The target is a RelE/ParE family toxin from a type II toxin-antitoxin system of Actinomycetes: MSYKFTLALSALAGMQGLPGDALSALAARVADLTEEPWDAELIRPDRRDLRQTTFGGYGVVHFVVDDEAEAITITKVLWAG

The starting binder is an antibody Fv: VH: QVQLQQPGAELVQPGTSVRLSCKASGYNFTNSPLHWVKQRPGQGLEWIGEIYPIDDKTNYNEKFKTKATLTVDKSSSTAYMQLSSLTSEDSAVYYCTRITQGRKPKSYWGQGTLVTVSA VL: DIQMTQSPASLSASVGETVTITCRASGNIDNWLAWYQQKQGKSPQLLVYNAKNLADGVPSRFSGSESGTQYSLKINSLQPEDFGSYYCQHLYTSPYTFGSGTKLELK

Predicted starting complex, target first:
Amino acid sequence: MSYKFTLALSALAGMQGLPGDALSALAARVADLTEEPWDAELIRPDRRDLRQTTFGGYGVVHFVVDDEAEAITITKVLWAG
Amino acid sequence: QVQLQQPGAELVQPGTSVRLSCKASGYNFTNSPLHWVKQRPGQGLEWIGEIYPIDDKTNYNEKFKTKATLTVDKSSSTAYMQLSSLTSEDSAVYYCTRITQGRKPKSYWGQGTLVTVSA
Amino acid sequence: DIQMTQSPASLSASVGETVTITCRASGNIDNWLAWYQQKQGKSPQLLVYNAKNLADGVPSRFSGSESGTQYSLKINSLQPEDFGSYYCQHLYTSPYTFGSGTKLELK
């Protein structure tokens, strides 16, 4: 069963101005995360729900996992390309 | 169905290196971390480390940081562990394993590779 | 690093008895704990996840519980197929260490 996702305002801010390839890679990676959200790396050891992973070779996405709601919230999008 | 395929045995000489393989199928290999575990005969399980194939990030148990090197080949969905400077203490069964988390996690284990280091 | 102290190291019991195996974590692991059974010559198999939940196909005579940083696996009405080795593993943060194991022998 897939988790739902939402985009926080901070993530939307980071998505402004991204090239189309970056947005496509982000969309693909988020779709994969909804299937297995806990497979991503920890951001810091004191918050197991705060995760990060990469997309598109140059991007990092941060998100929060909520098992009770079966949802992830994308909180940050960074792109170095 | 998820499968992790490992060779059954490796016979090696002390002081050499060996590279163990773990061929994955039935899941998205690139997106999922894979773990390695050691079990000496008649003894318990020791966590060696994990690798995230998407970006090659590794985390090691400090005990194994200079002994083991984890790599992946994403195109063949194969994980590798190289064991260096082999001694008799390295004779063991080595497992690759995928452990999912969340509300209903699954645990998948290879059959293990028996490494025998003989004089 | 979080260490798992597992006890007892070995245990002998008769069919029909109830046994309990414990693991104590050296720090908070927030119930991110698994129990495995390993039968002779086989890979480990998941019994319990998230401290208290039975994996699919595991008989209801198995149960997991927790109190603070101490975790227990209980086997009610022991059957001949239950003997083997049992391990806990925390899945809280790397390194994901195992307990030292409990060998359960049928008396």
């Amino acid at each position: 069963m897939s988790y739902k996702f939402t985009l926080a305002l901070s993530a939307l801010a980071g998505m402004q101005g991204l090239p189309g390839d970056a947005l496509s890679a982000l969309a693909a990676r988020v779709a994969d995360l909804t299937e297995e959200p806990w497979d991503a790396e920890l951001i810091r050891p004191d918050r197991r729900d705060l995760r990060q992973t990469t997309f598109g070779g140059y991007g990092v996405v941060h998100f929060v996992v909520d098992d009770e709601a079966e949802a992830i919230t994308i909180t940050k999008v960074l792109w170095a390309g | 169905q998820v499968q992790l395929q490992q060779p059954g045995a490796e016979l090696v000489q002390p002081g050499t290196s060996v590279r163990l393989s773990c061929k994955a199928s039935g899941y998205n290999f690139t997106n999922s971390p894979l773990h390695w575990v050691k079990q000496r005969p008649g003894q318990g399980l020791e966590w060696i480390g994990e690798i995230y194939p998407i970006d090659d990030k590794t985390n090691y148990n400090e005990k194994f940081k200079t002994k083991a090197t984890l790599t992946v080949d994403k195109s063949s969905s194969t994980a590798y562990m190289q064991l260096s400077s082999l001694t008799s203490e390295d004779s063991a069964v080595y497992y690759c394993t995928r452990i999912t988390q969340g509300r209903k996690p699954k645990s998948y284990w290879g059959q293990g590779t028996l490494v025998t280091v003989s004089a | 690093d979080i260490q798992m102290t597992q006890s007892p190291a070995s245990l002998s019991a008769s069919v029909g008895e109830t046994v309990t195996i414990t693991c104590r974590a050296s720090g908070n692991i927030d119930n991110w704990l698994a129990w495995y059974q390993q039968k002779q010559g086989k890979s480990p198999q998941l019994l319990v996840y998230n401290a208290k939940n039975l994996a699919d196909g595991v008989p209801s005579r198995f149960s997991g519980s927790e109190s603070g940083t101490q975790y227990s696996l209980k086997i009610n009405s022991l059957q001949p197929e239950d003997f083997g080795s049992y391990y806990c593993q925390h899945l809280y943060t790397s390194p994901y260490t195992f307990g030292s194991g409990t060998k359960l022998e049928l008396k």

The site centres on the target's acidic loop from E36 to L42, together with R48, helix residues R29 and D32, and a patch formed by Y3, D67, E68 and E70. Binder residues carry H: or L: for the heavy or light chain and are numbered sequentially along each; target residues have no prefix. All structures and binding outcomes here are computed, and none comes from an assay. The baseline is the best design so far.

## Mutant 1

Q: H:D55 in CDR-H2 lies near the like-charged E41, while H:K104 in CDR-H3 has no steady contact. How does H:D55S/H:K104H affect the bound state?

A: It is predicted to be stabilised, and both substitutions enter the baseline. H:S55 hydrogen-bonds to E41, and H:H104 grazes M1. Replacing repulsion with a hydrogen bond plausibly helps, though neither change is tested alone.

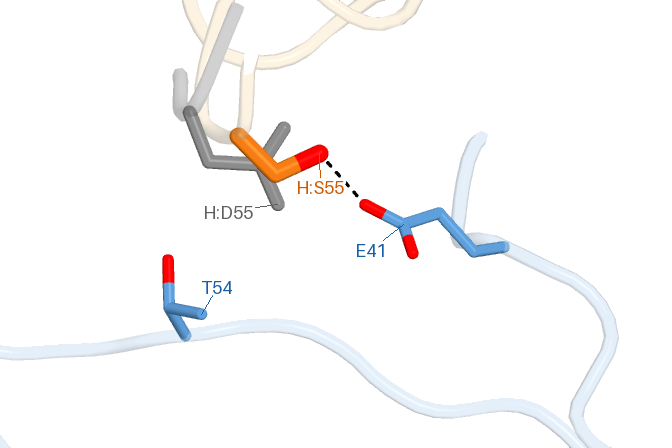
H:D55S beside E41 and T54, with the old side chain gray, the new one orange and target residues blue. Here and below, any dashes link polar atoms that lie close in one sampled model; only those that persist from model to model count as bonds in the text.

## Mutant 2

Q: H:N28 in CDR-H1 brushes D32, and H:Y52 in CDR-H2 rests against A40 and E41. Would H:N28Y/H:Y52D bind better or worse than the baseline?

A: Far worse, by prediction, with no reliable placement on the target. Swapping an aromatic ring for an acid beside E41 is a likely cause, although H:Y28 may contribute.

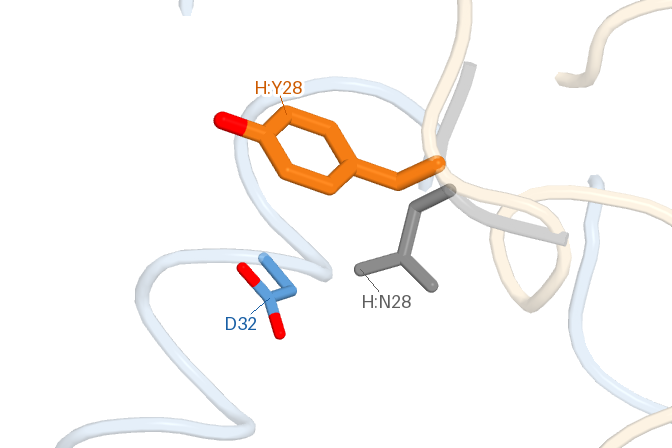
H:N28Y near D32, overlaid on the baseline pose.

## Mutant 3

Q: Would H:Y52I alone, replacing that ring against A40 and E41, change binding?

A: Yes, modelled binding is much weaker, and the pose is again uncertain. Hydrophobicity seems insufficient here: isoleucine lacks both tyrosine's flat face and its hydroxyl.

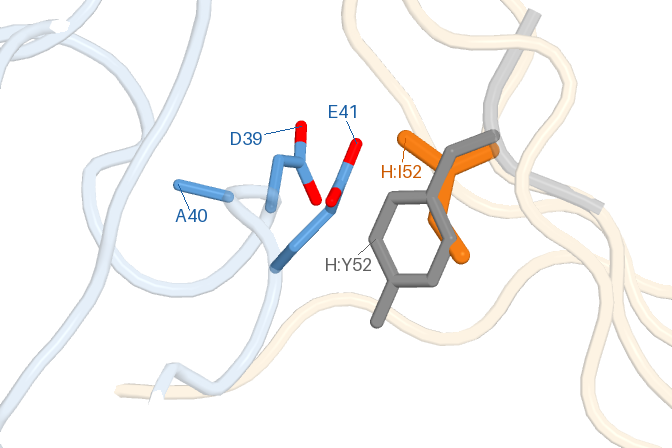
H:Y52I with D39, A40 and E41, overlaid on the baseline pose.

## Mutant 4

Q: H:N28 skims D32, and L:Y92 in CDR-L3 lies against R48. What does H:N28T/L:Y92D mean for binding?

A: Greatly reduced predicted binding. L:D92 forms a salt bridge with R48, but H:T28 has no steady partner and the pose shifts. H:N31 trades its contacts for hydrogen bonds to R29 and A40, and H:P33 leaves D39. The new charge pair apparently cannot offset the disruption.

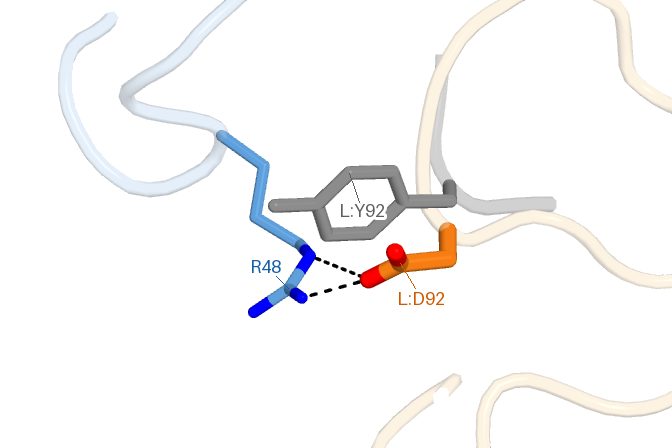
L:Y92D beside R48.

## Mutant 5

Q: H:H104 makes only glancing contact with M1. What is the impact of H:H104L on the bound state?

A: It is strongly destabilised in the model, with no dependable pose. So slight a contact does not explain this; the residue may help shape CDR-H3.

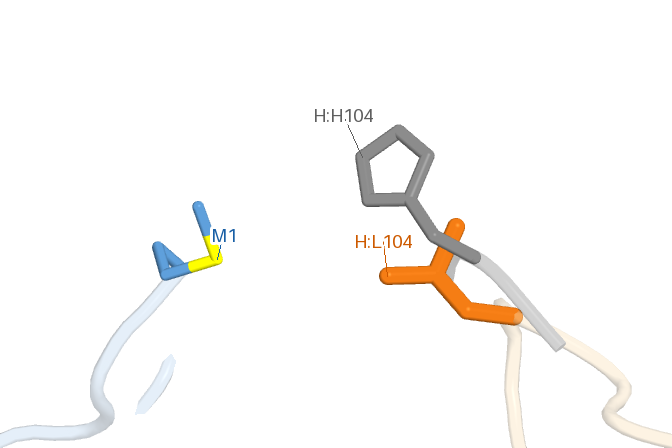
H:H104L near M1.

## Mutant 6

Q: In CDR-H3, H:T100 packs against E36, while H:R103 lies on D67 and E70 and forms salt bridges with E68 and E70. Is H:T100S/H:R103Y better or worse?

A: It is predicted to bind far worse. H:S100 scarcely reaches E36, though H:R98 gains a salt bridge there. H:Y103 contacts M1 and Y3 and hydrogen-bonds to E70, but a neutral ring probably suits this acidic patch less well than arginine.

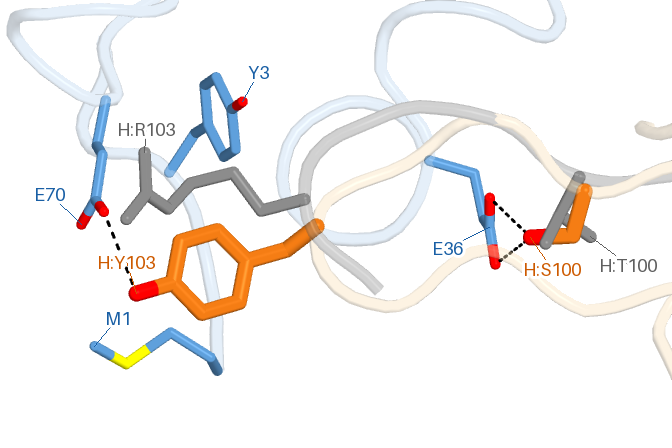
H:R103Y/H:T100S with M1, Y3, E36 and E70, the old binder overlaid on the new pose.

## Mutant 7

Q: H:S32 in CDR-H1 hydrogen-bonds to D39, as H:S55 does to E41. Would H:S32T/H:S55I bind any differently?

A: Yes, far more weakly by prediction, and without a trustworthy pose. Isoleucine cannot supply a side-chain hydrogen bond, and threonine's extra methyl may crowd D39. Either could be responsible.

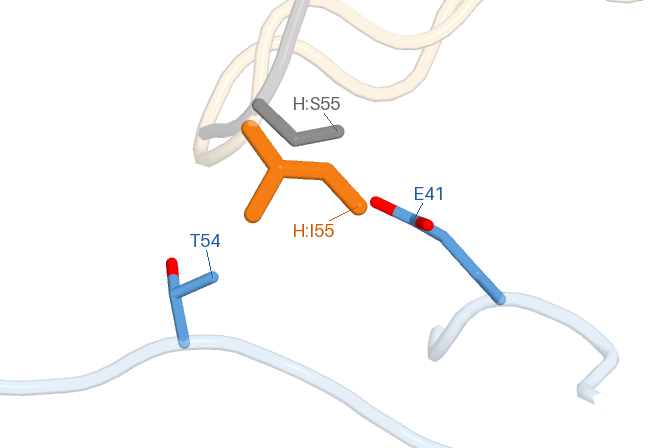
H:S55I with E41 and T54, overlaid on the baseline pose.

## Mutant 8

Q: H:P33 in CDR-H1 sits against D39. What is the consequence of H:P33D?

A: Computed binding falls sharply. H:D33 keeps no steady contact. Losing proline's packing and backbone rigidity probably hurts, and an acid is a poor neighbour for D39.

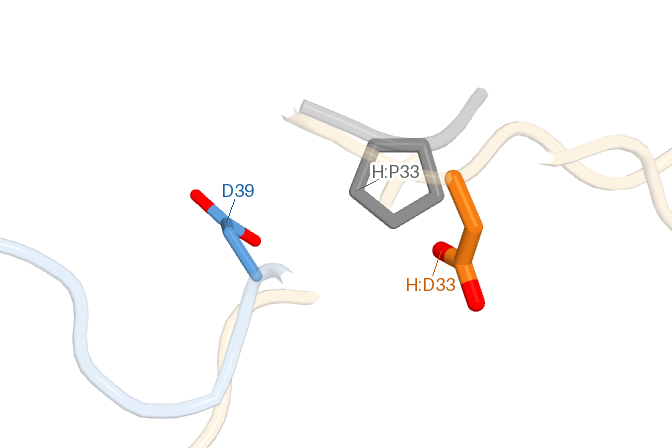
H:P33D beside D39.

## Mutant 9

Q: H:P33 rests on D39, and H:G102 in CDR-H3 lightly touches Y3, W38 and D67. How does H:P33R/H:G102S affect the bound state?

A: It is predicted to be greatly destabilised. H:R33 bridges to D39 and bonds to the W38 backbone, but approaches the like-charged R51, and H:R98 loses its own D39 salt bridge. H:S102 grazes E36, P37 and W38. With either charge faring badly at H:33, proline's shape may be what matters, though the glycine change clouds this.

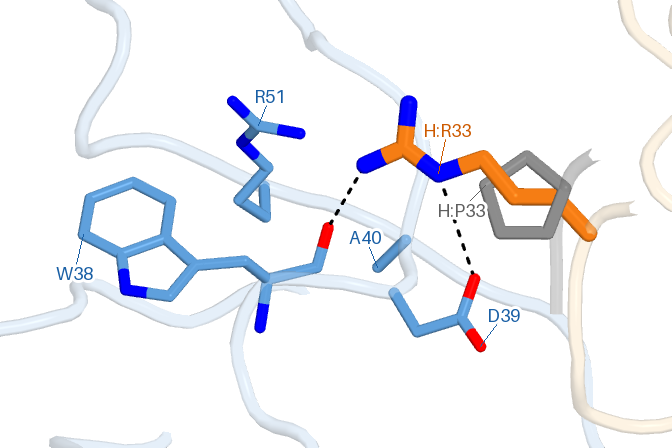
H:P33R among W38, D39, A40 and R51.

## Mutant 10

Q: L:W32 in CDR-L1 packs against W38 and R48, and L:S94 in CDR-L3 has no steady contact. Would L:W32E/L:S94P bind better or worse?

A: Better, the model predicts, and both join the baseline. L:E32 lies along R48 and forms a salt bridge with it, despite nearby D67, while L:P94 brushes L42. L:T93 now meets R48, and H:Y52 bonds to the A40 backbone. Charge pairing and a stiffer CDR-L3 could each contribute.

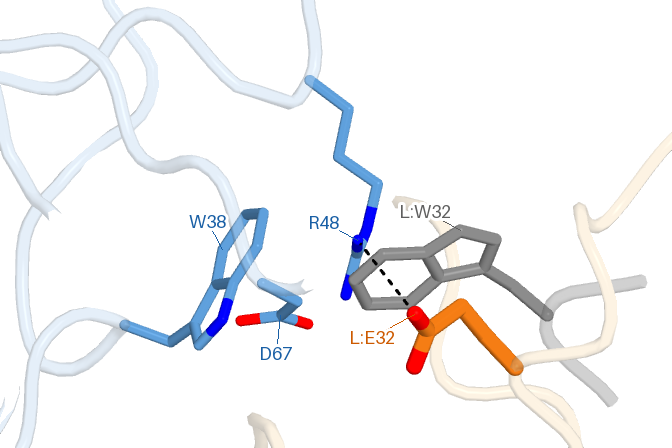
L:W32E with W38, R48 and D67.

## Mutant 11

Q: H:Y52 packs on A40 and E41 and bonds to the A40 backbone; H:I54 skims R29, T53 and T54. Does H:Y52L/H:I54V change binding?

A: Yes, expected binding is much weaker. H:L52 keeps the packing but lacks the hydrogen bond, and H:V54 no longer reaches R29. H:S32 lets go of D39, while H:K106 gains a salt bridge to E36. The result again suggests a need for tyrosine.

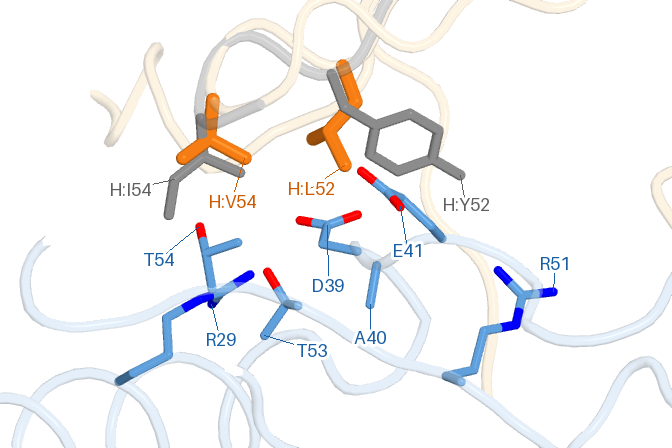
H:Y52L/H:I54V with R29, A40, E41, T53 and T54.

## Mutant 12

Q: H:P33 contacts D39, and H:S55 hydrogen-bonds to E41. What follows from H:P33N/H:S55H?

A: Heavily reduced predicted binding, with no settled pose. Both replacements can form hydrogen bonds, so the trouble may lie in the lost proline ring or histidine's bulk.

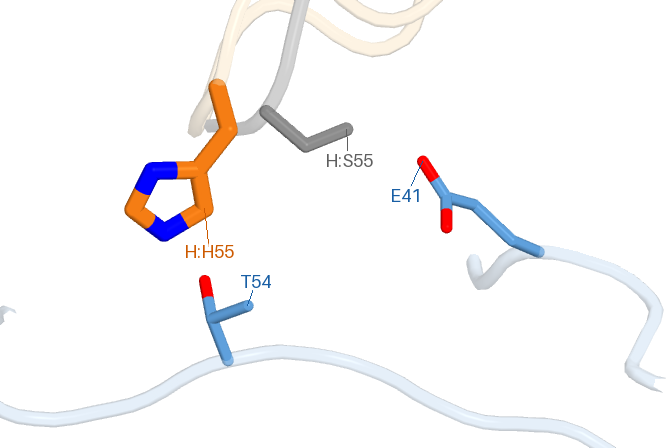
H:S55H near E41 and T54.

## Mutant 13

Q: L:T93 in CDR-L3 packs against R48. What does L:T93L do to the bound state?

A: It is stabilised in the prediction, and the substitution is carried forward. L:L93 keeps R48 and also reaches L42 and D46. The longer nonpolar side chain probably buries enough surface to outweigh the loss of L:L91's backbone hydrogen bond to R48.

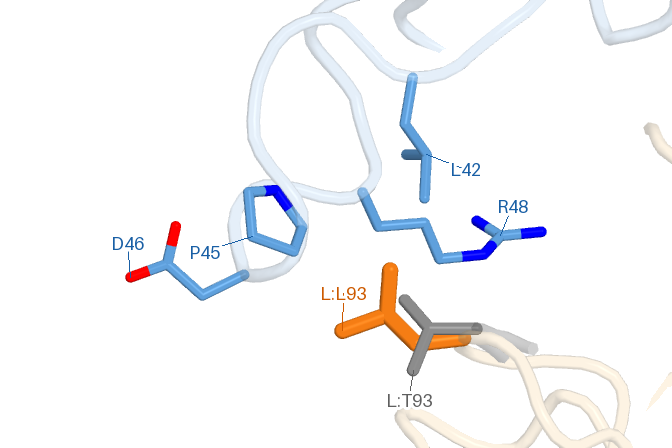
L:T93L among L42, P45, D46 and R48.

## Mutant 14

Q: H:Y52 holds A40 and E41, and H:G102 grazes Y3, W38 and D67. Is H:Y52R/H:G102V better or worse than the baseline?

A: Predicted binding is far worse, and no convincing pose emerges. A positive charge beside E41 seems no replacement for tyrosine, although valine may also strain a loop that had glycine's flexibility.

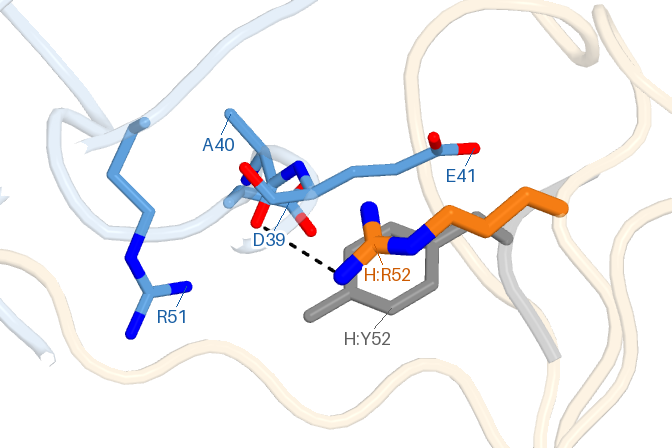
H:Y52R with D39, A40, E41 and R51, overlaid on the baseline pose.

## Mutant 15

Q: H:N31 in CDR-H1 lies against R29 and hydrogen-bonds to D32. Would H:N31I bind any differently?

A: No, essentially no differently by prediction, so the baseline stands. H:I31 packs on both helix residues, perhaps making up for the lost hydrogen bonds to D32 and from H:S32 to D39.

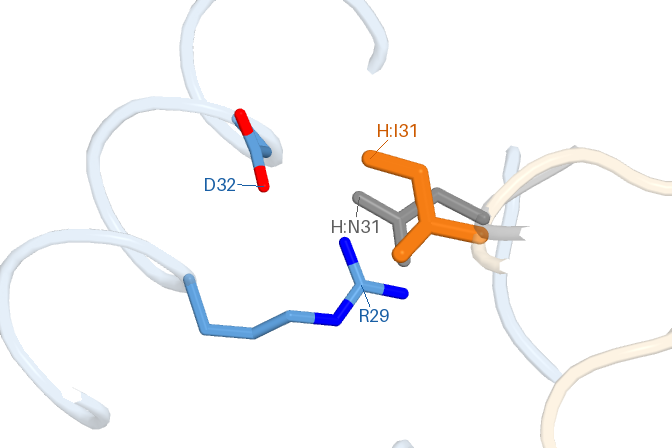
H:N31I beside R29 and D32.

## Mutant 16

Q: L:Y92 packs against R48 and hydrogen-bonds to it through its own backbone. What is the consequence of L:Y92I?

A: Much reduced binding in the model. L:I92 keeps both interactions, while H:R103 loses a backbone hydrogen bond to Y3. These contacts hardly explain so large a drop; an aromatic ring may support arginine better than isoleucine or aspartate does.

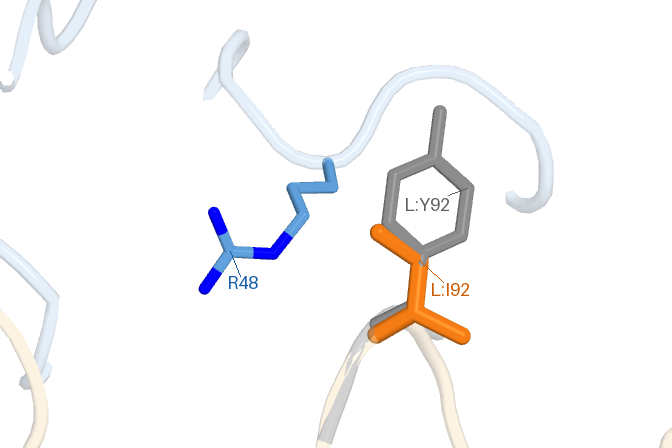
L:Y92I beside R48.

## Mutant 17

Q: H:N31 engages R29 and D32; H:R103 contacts Y3 and D67 and forms a salt bridge with E70. How does H:N31D/H:R103N affect the bound state?

A: It is predicted to be severely destabilised, leaving the pose unresolved. The mutant adds an acid near D32 and removes a positive charge from an acidic patch, both plausibly unfavourable.

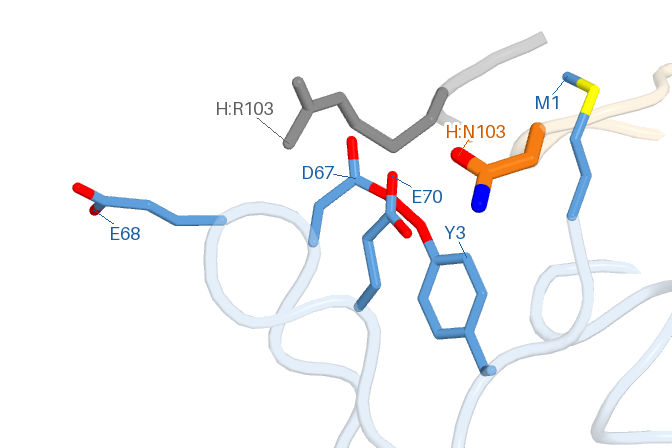
H:R103N with M1, Y3, D67, E68 and E70.

## Mutant 18

Q: H:S32 hydrogen-bonds to D39, and L:L93 spans L42, D46 and R48. Would H:S32N/L:L93I bind better or worse?

A: Far worse, as computed. H:N32 touches D39 without the hydrogen bond, L:I93 reaches only R48, and L:P94 loses its packing on L42. Isoleucine branches close to the backbone, like the original threonine, which may limit its reach, though H:N32 could share the blame.

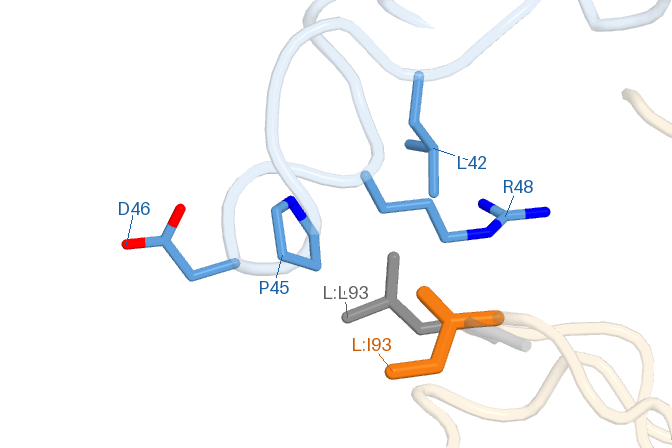
L:L93I with L42, P45, D46 and R48.

## What the target wants

The best design is mutant 13, carrying H:D55S/H:K104H/L:W32E/L:T93L/L:S94P. It has a confidently modelled interface and is predicted to bind far better than the start.

Its sequence is: VH: QVQLQQPGAELVQPGTSVRLSCKASGYNFTNSPLHWVKQRPGQGLEWIGEIYPISDKTNYNEKFKTKATLTVDKSSSTAYMQLSSLTSEDSAVYYCTRITQGRHPKSYWGQGTLVTVSA VL: DIQMTQSPASLSASVGETVTITCRASGNIDNELAWYQQKQGKSPQLLVYNAKNLADGVPSRFSGSESGTQYSLKINSLQPEDFGSYYCQHLYLPPYTFGSGTKLELK

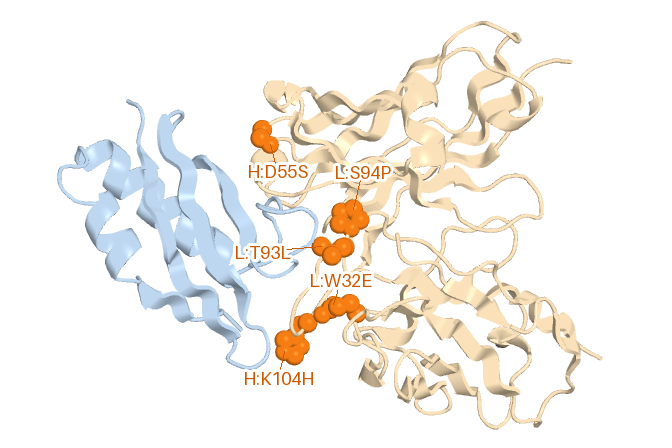
The final complex, with the target pale blue, the binder pale orange and side chains that differ from the start as orange spheres.

Along the acidic loop, the predictions favor proline at H:33 and arginine at H:98 against D39, tyrosine at H:52 over A40 and E41, and small hydroxyl side chains at H:32 and H:55. The patch around E70 appears to want arginine at H:103, with histidine preferred to leucine at H:104. H:31 accepts either asparagine or isoleucine.

Around R48, they favor tyrosine at L:92 and leucine at L:93, reaching across to L42. Glutamate at L:32 and proline at L:94 are supported as a pair.

They argue against acids facing D39 or E41, against aliphatic stand-ins for either tyrosine, and against accepting a new salt bridge at the cost of existing packing and loop shape.